Minibinder variants against human brain fatty acid-binding protein

The target was human brain fatty acid-binding protein: VEAFCATWKLTNSQNFDEYMKALGVGFATRQVGNVTKPTVIISQEGDKVVIRTLSTFKNTEISFQLGEEFDETTADDRNCKSVVSLDGDKLVHIQKWDGKETNFVREIKDGKMVMTLTFGDVVAVRHYEKA

The starting minibinder was: EEEVKELIRLFRRLVREKLEEARRGEGFTKRELRKLLEDFDSIFKRLKFLMKDAGLKDDSTIEDYEEGIKALEELKKFQ

Modelled complex:
Amino acid sequence: VEAFCATWKLTNSQNFDEYMKALGVGFATRQVGNVTKPTVIISQEGDKVVIRTLSTFKNTEISFQLGEEFDETTADDRNCKSVVSLDGDKLVHIQKWDGKETNFVREIKDGKMVMTLTFGDVVAVRHYEKA
Amino acid sequence: EEEVKELIRLFRRLVREKLEEARRGEGFTKRELRKLLEDFDSIFKRLKFLMKDAGLKDDSTIEDYEEGIKALEELKKFQ
């Protein structure tokens, strides 16, 4: 997980509005997501991984042990049962709520973090660079 | 601080655009309009907090926020 531990700044986003729309995120909230460029801080604190997402509009934080299910309230107010695990070089984050599932796959490519978000047939990609 | 001002200006514009759509009779179902209004209400509450937290007291920023709120109140009349 050490490769992911850094301060990351969003630099590019593809298809994120469609991803949010598929999740049922309202029009106004999606506009926030479309215009903000969050800073994501990933760190390891003992046996836990902490992911902080910082933006002008809203800050969130999750703390978890790899492979262990935890309760997550998302920025768009879903109450999920979530698990984050390593699959080879990829950090896989699965969220489940109301019989639905979405996942985020984070991977390091050329020193940059690429996050792929999937919900059903909808795929979004967000690119981050070390700050 | 500047990002908060930009968000306020953006949402003033967005609410006014939705208000004009409603005035032209361009279709919101009542359910769609209610969801949109709840979403905007949440956004403007957060913007008010961010304005206060950033100490933004200039007349133009306050006016932009209040114009957004006024447009939102007008949009609520289409429920």
């Amino acid at each position: 997980v050490e490769a992911f531990c850094a301060t990351w700044k969003l630099t590019n986003s593809q298809n994120f509005d469609e991803y949010m729309k598929a999740l049922g995120v309202g029009f106004a909230t999606r506009q926030v997501g479309n215009v903000t460029k969050p800073t994501v801080i990933i760190s390891q604190e003992g046996d836990k991984v902490v992911i902080r997402t910082l933006s002008t509009f809203k800050n969130t934080e999750i703390s978890f042990q790899l492979g262990e299910e935890f309760d997550e309230t998302t920025a768009d107010d879903r109450n999920c049962k979530s698990v984050v695990s390593l699959d080879g070089d990829k950090l896989v984050h699965i969220q489940k709520w109301d019989g639905k599932e979405t996942n985020f796959v984070r991977e390091i490519k050329d020193g940059k973090m690429v996050m792929t978000l999937t919900f059903g047939d909808v795929v979004a990609v967000r690119h981050y660079e070390k700050a | 601080e500047e990002e908060v001002k930009e968000l306020i200006r953006l949402f003033r514009r967005l609410v006014r655009e939705k208000l004009e759509e409603a005035r032209r009779g361009e279709g919101f179902t009542k359910r769609e309009l209610r969801k949109l209004l709840e979403d905007f209400d949440s956004i403007f509450k957060r913007l008010k907090f961010l304005m206060k937290d950033a100490g933004l007291k200039d007349d133009s920023t306050i006016e932009d926020y209040e114009e957004g709120i006024k447009a939102l109140e007008e949009l609520k009349k289409f429920q």

All structures were computed, and each change in binding reflects how a prediction rated that variant's interface, not a measurement.

The first step combined the binder mutations E3S, K18W and D39Y, and computed binding fell sharply. In the binder's first helix, Glu3 had rested against target Thr56 and Lys18 against target Phe27. Asp39, in the second helix, had hydrogen-bonded to the target's backbone at Phe27, Ala28 and Thr29, and to the Thr29 side chain. A small carboxylate suits the exposed amides at the start of a helix, and tyrosine probably could not take its place.

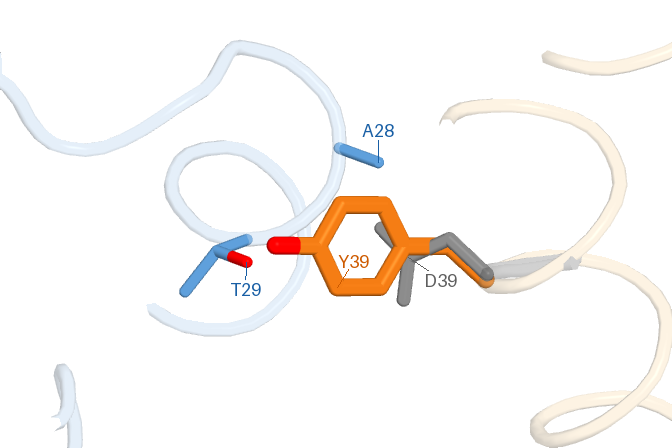
D39Y near target Ala28 and Thr29, with the old binder overlaid on the new pose, the old side chain gray, the new one orange and target residues blue. Throughout, dashed lines are the polar contacts of just the one model drawn; the text counts only contacts that most of the models share.

With L7V, D39M and F40W, computed binding also dropped far below the starting sequence, and no reliable binding mode emerged. Binder Leu7 had touched target Phe57, while binder Phe40 had lain against target Phe27 and Ala28. Methionine cannot reproduce the aspartate's hydrogen bonds, though a shorter valine or bulkier tryptophan may also have hurt.

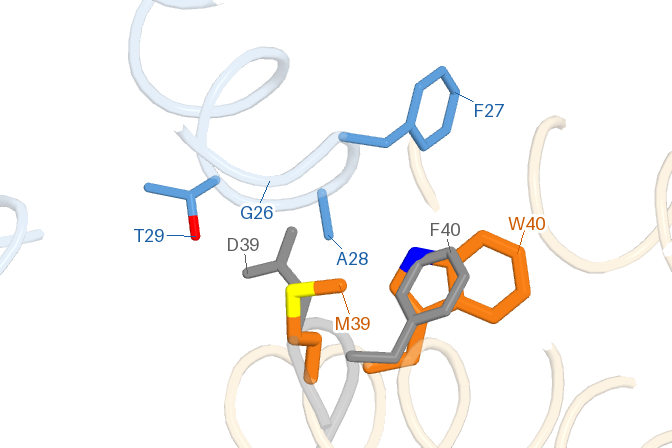
D39M and F40W beside target Gly26, Phe27, Ala28 and Thr29.

F11V, D39T and R46E sent computed binding steeply down. Binder Phe11 had covered Ala28, Gln31 and Val32 on the target helix, and binder Arg46 had leaned on Phe57 in a target loop while hydrogen-bonding to its backbone. Glutamate cannot donate that bond, so with Asp39 also replaced, both polar anchors were probably lost.

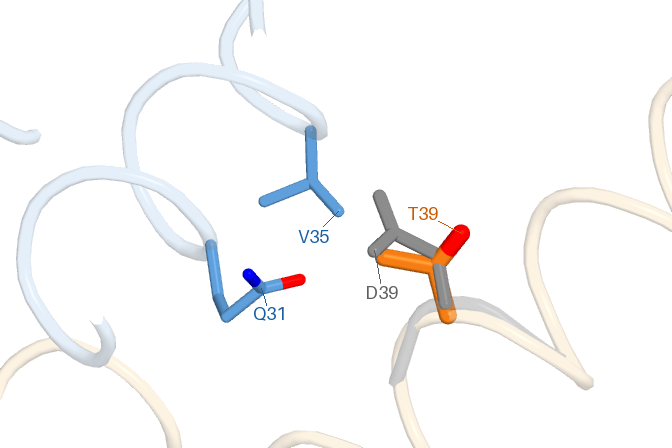
D39T with target Gln31 and Val35, the old binder superposed on the new pose.

Next came L7Y and K18F, with a large fall in computed binding. Both put aromatic rings where flexible binder side chains had met target phenylalanines, Phe57 and Phe27 respectively. The binder could no longer be placed with confidence, so keeping its Asp39 was evidently not enough.

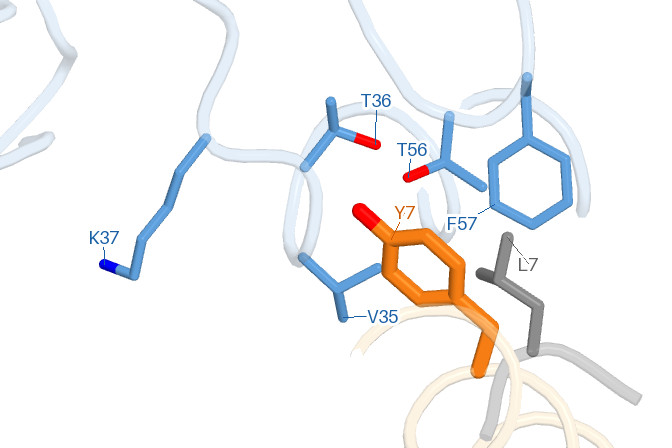
L7Y among target Val35, Thr36, Lys37, Thr56 and Phe57.

After L7V, D39L and L50W, computed binding was far lower. Binder Leu7 and Leu50 had both contacted target Phe57, and resizing them may have spoiled that fit. Leucine at binder position 39 roughly kept aspartate's shape but offered none of its side-chain hydrogen bonding.

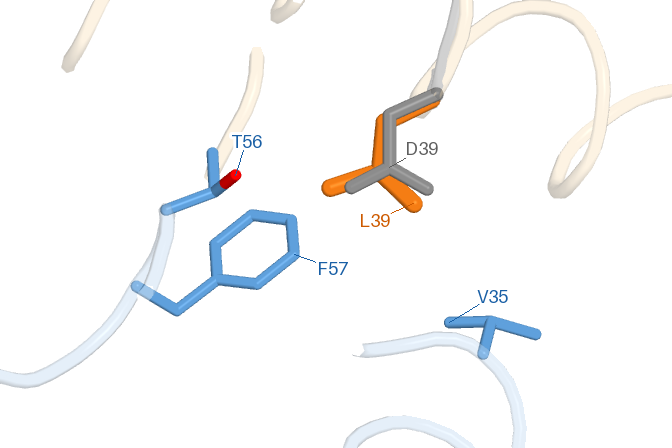
D39L with target Val35, Thr56 and Phe57, the old binder overlaid on the new pose.

L7F, F44Y and I69K lowered computed binding. Binder Phe7 reached target Val32, Val35 and Thr56 as well as Phe57, so broader contact did not ensure a better prediction. Binder positions 44 and 69 had no lasting contact with the target before or after, and making them more polar may have disturbed the binder's own packing.

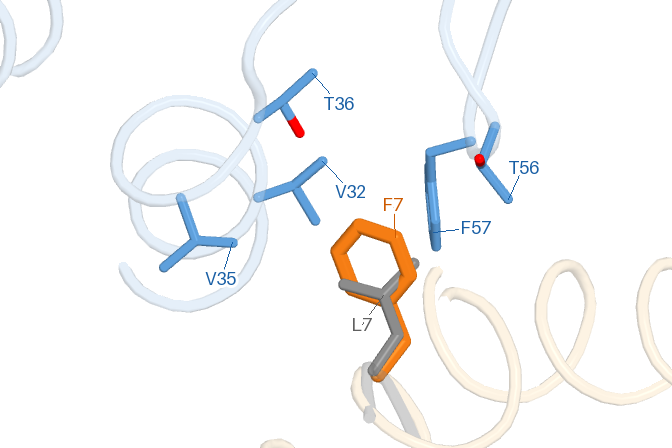
L7F among target Val32, Val35, Thr36, Thr56 and Phe57.

The step with F11G, I43N and R46F took computed binding a long way down. Binder Ile43 had bridged target Ala28 and Phe57, a nonpolar patch poorly suited to asparagine. Glycine removed the side chain at binder position 11 and may have loosened the first helix, while phenylalanine could not supply the hydrogen bond of binder Arg46.

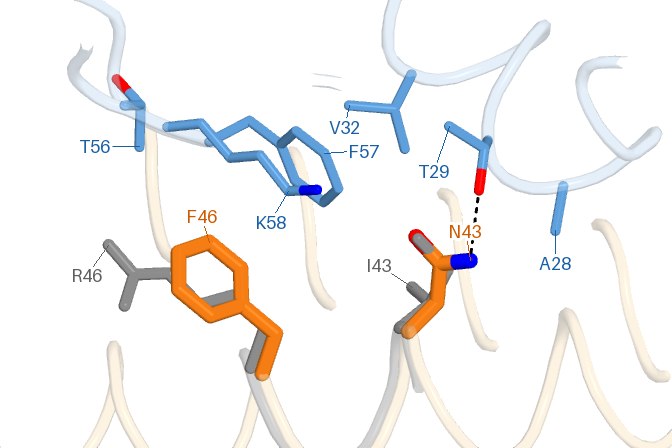
I43N and R46F with target Ala28, Thr29, Val32 and Phe57.

Under L36D, I43L and R46F, computed binding went down, and the binder shifted. Its position 36 let go of target Phe27, its Leu43 met target Phe27, Ala28 and Gln31, and its Phe46 lay against target Val32 and Phe57 without the old hydrogen bond. Binder Glu3 gained contacts with target Thr36, Lys37 and Phe57, but binder Phe11 came away from the target helix, apparently a poor exchange.

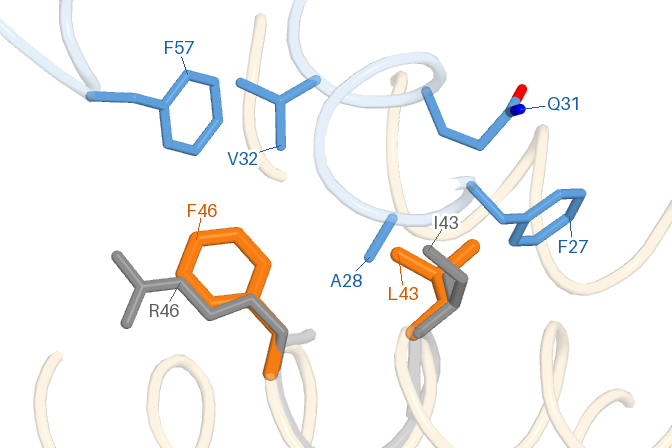
I43L and R46F with target Phe27, Ala28, Gln31, Val32 and Phe57, the old binder superposed on the new pose.

Pairing L14I with D64E reduced computed binding. Like the leucine, binder Ile14 touched target Phe27 and Gln31, and position 64 in the binder's third helix stayed out of steady contact. Binder Leu7 even added target Thr56, so the contacts did not explain the decline.

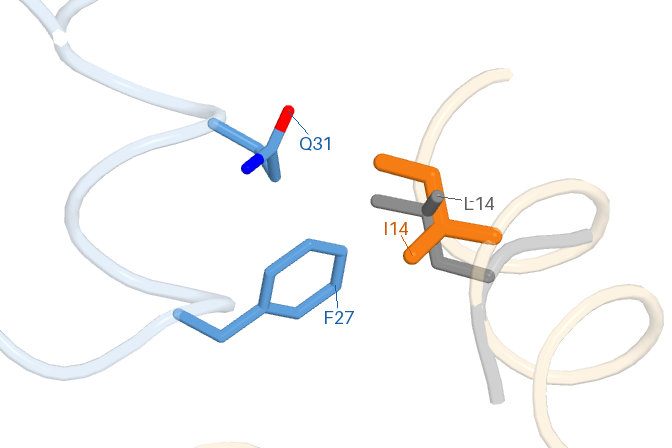
L14I beside target Phe27 and Gln31.

F11M and F49Y raised computed binding, and this variant replaced the start as the parent sequence. Binder Met11 only grazed target Ala28, Gln31 and Val32, where the phenylalanine had packed, but binder Ile43 now also reached target Thr29 and Val32. A slimmer, flexible side chain may have let the second helix settle closer. Binder Tyr49 made no persistent target contact, although its contribution could not be separated out.

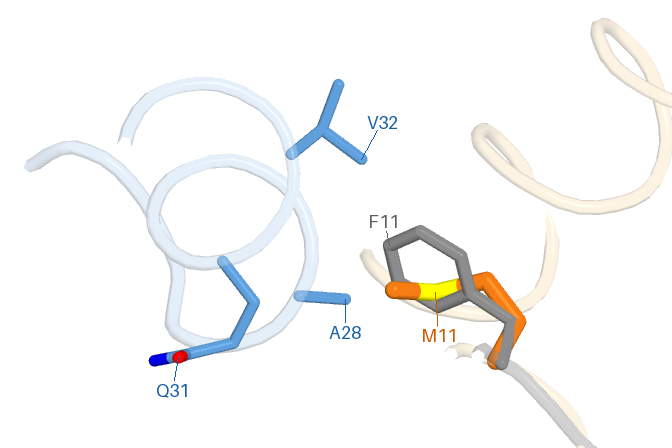
F11M facing target Ala28, Gln31 and Val32.

On this new parent sequence, L10H, L14I and K35E left computed binding essentially level and were not kept. Binder His10 still met target Val35, and binder Ile14 still met target Phe27 and Gln31. Binder position 35 lost a glancing contact with target Gly24, while binder Met11 settled against the target helix, so small effects may have cancelled.

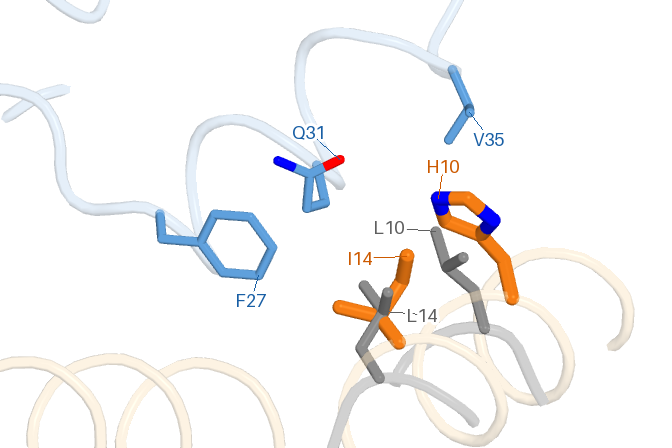
L14I and L10H with target Phe27, Gln31 and Val35.

When L14I came with L33Y and R46A, computed binding plunged. Alanine removed the binder side chain that had both covered target Phe57 and bonded to its backbone. Since L14I had appeared in milder outcomes, R46A was a likelier cause, though tyrosine at binder position 33, previously outside the interface, might have strained the fold.

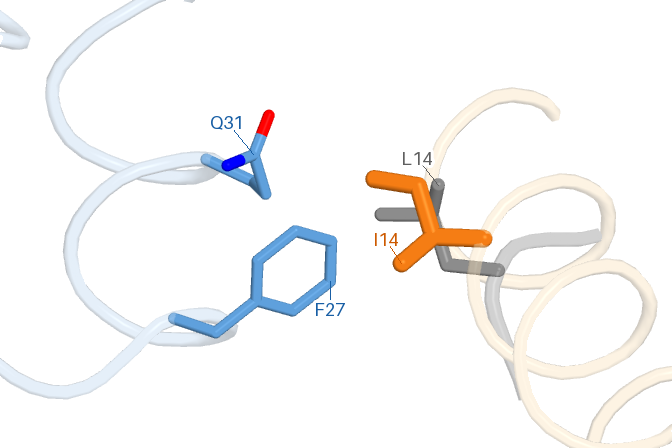
L14I shown with target Phe27 and Gln31.

K18W with F40W cut computed binding severely, leaving no dependable pose. Binder Lys18 and Phe40 had approached target Phe27 from different helices, and two indole rings probably left too little room for it.

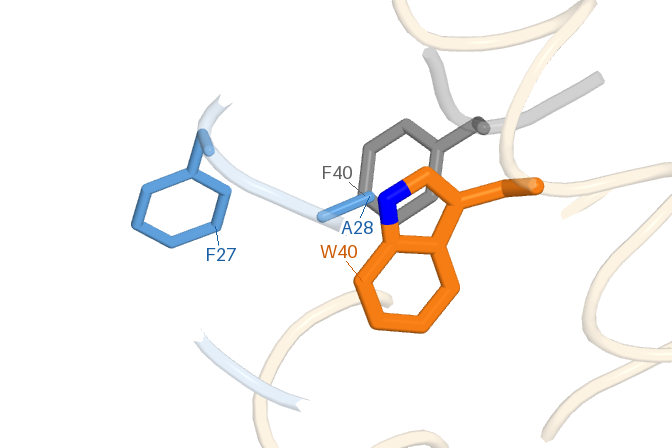
F40W next to target Phe27 and Ala28.

D39A, F40P and I43L together produced a steep drop in computed binding. All three lay in the stretch of the binder's second helix that had faced target Ala28. Alanine removed the hydrogen-bonding carboxylate, and proline both took away a ring that had met target Phe27 and probably distorted the helix.

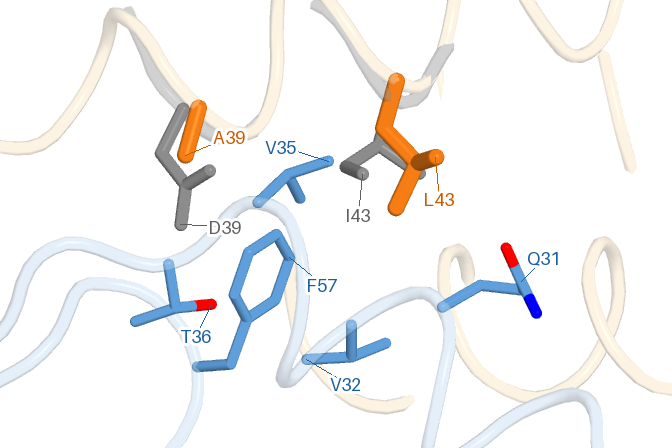
D39A and I43L with target Gln31, Val32, Val35 and Phe57, the old binder overlaid on the new pose.

With E3H, L14W and I43E, computed binding went far down. In the parent sequence, Glu3 had hydrogen-bonded to target Thr56, and Ile43 had nestled among target Ala28, Thr29, Val32 and Phe57. Burying a charge there was probably costly, and tryptophan may have crowded target Phe27 and Gln31.

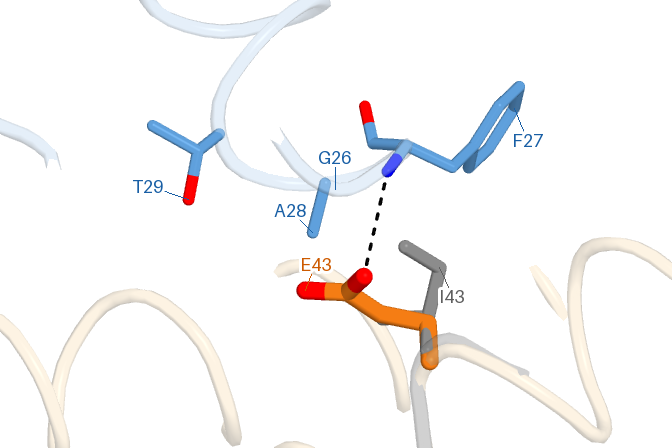
I43E with target Gly26 through Thr29, the old binder superposed on the new pose.

V4I, E6N and K48R nudged computed binding up and were carried forward. Binder Ile4 touched target Thr56 as valine had, perhaps a little more snugly with its extra carbon. Binder positions 6 and 48 had no regular partner on the target, so the contacts gave no clear reason for the slight gain.

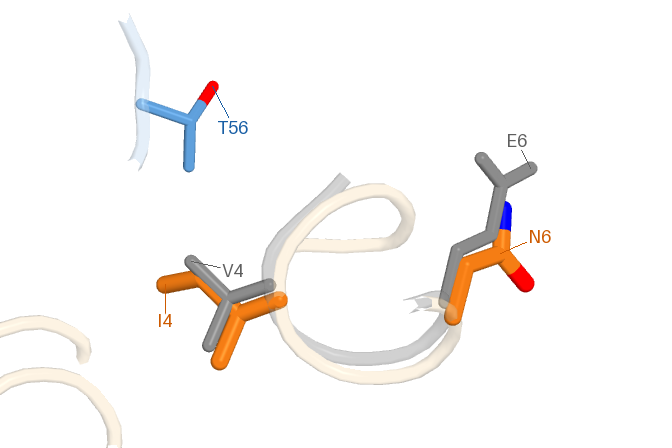
V4I and E6N shown with target Thr56.

I4H, K18F and D39L followed, and computed binding sank far below that of the updated parent sequence. They altered the binder's contacts with target Thr56 and Phe27 and removed its carboxylate from the start of the target helix. That last loss was a plausible cause, but the pose was too uncertain to tell.

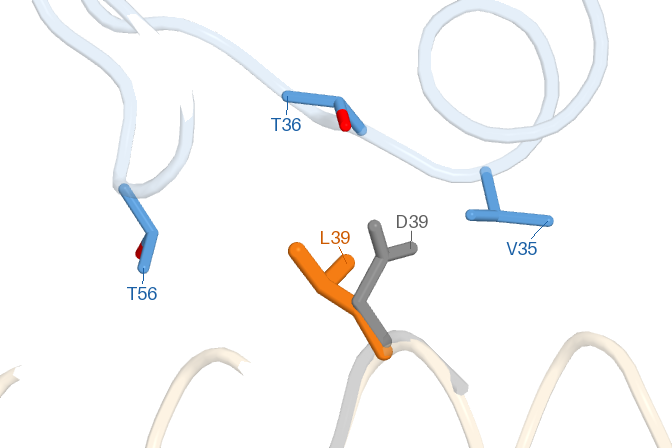
D39L with target Val35, Thr36 and Thr56, the old binder overlaid on the new pose.

With L37I, I43V and E63R, computed binding rose slightly, and all three joined the parent sequence. Binder Val43 kept target Ala28, Thr29 and Phe57 but no longer reached Val32, suggesting that a smaller branched side chain sufficed. Binder positions 37 and 63 stayed out of steady contact, and the gain could not be assigned to one mutation.

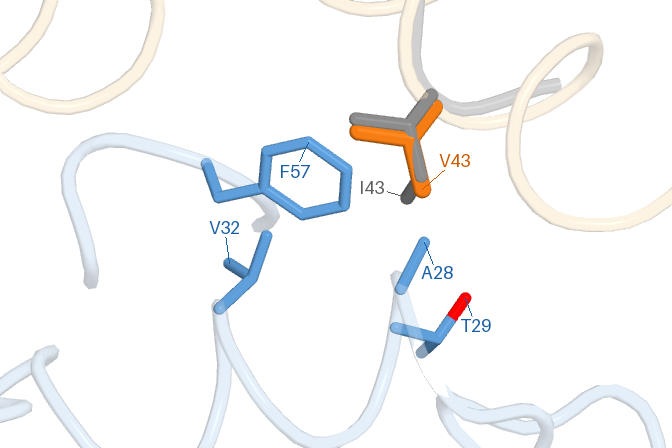
I43V among target Ala28, Thr29, Val32 and Phe57.

The best design carried V4I, E6N, F11M, L37I, I43V, K48R, F49Y and E63R. Its interface was confidently predicted, and its computed binding stood far above the start. Its sequence was: EEEIKNLIRLMRRLVREKLEEARRGEGFTKRELRKLIEDFDSVFKRLRYLMKDAGLKDDSTIRDYEEGIKALEELKKFQ

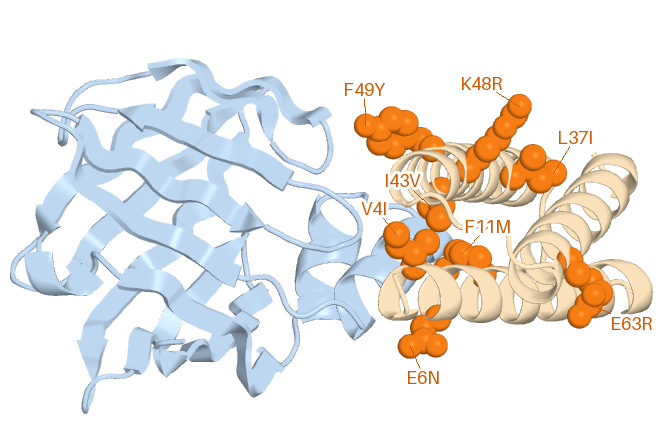
The whole final complex, with the target pale blue, the binder pale orange and side chains that differ from the start as orange spheres.

For this target, the predictions favored two polar anchors on the binder: Asp39, hydrogen-bonded to target Phe27 through Thr29, and Arg46, bonded to the backbone of target Phe57. Every variant replacing either lost computed binding, though always alongside other mutations. Around them, binder Leu14, Lys18, Leu36 and Phe40 surrounded target Phe27, and binder Leu7, Val43, Leu47 and Leu50 gathered around target Phe57. Binder Leu10 covered target Val35, while binder Glu3 and Ile4 met target Thr56.

The favored designs used mostly medium-sized nonpolar side chains for this packing, with methionine at binder position 11 and valine or isoleucine at 43. As far as combined mutations could show, the things to avoid in the binder were aromatic rings at 7 and 18, tryptophan at 14, 40 or 50, polar or charged residues at 36 and 43, and glycine or proline within the contacting helices.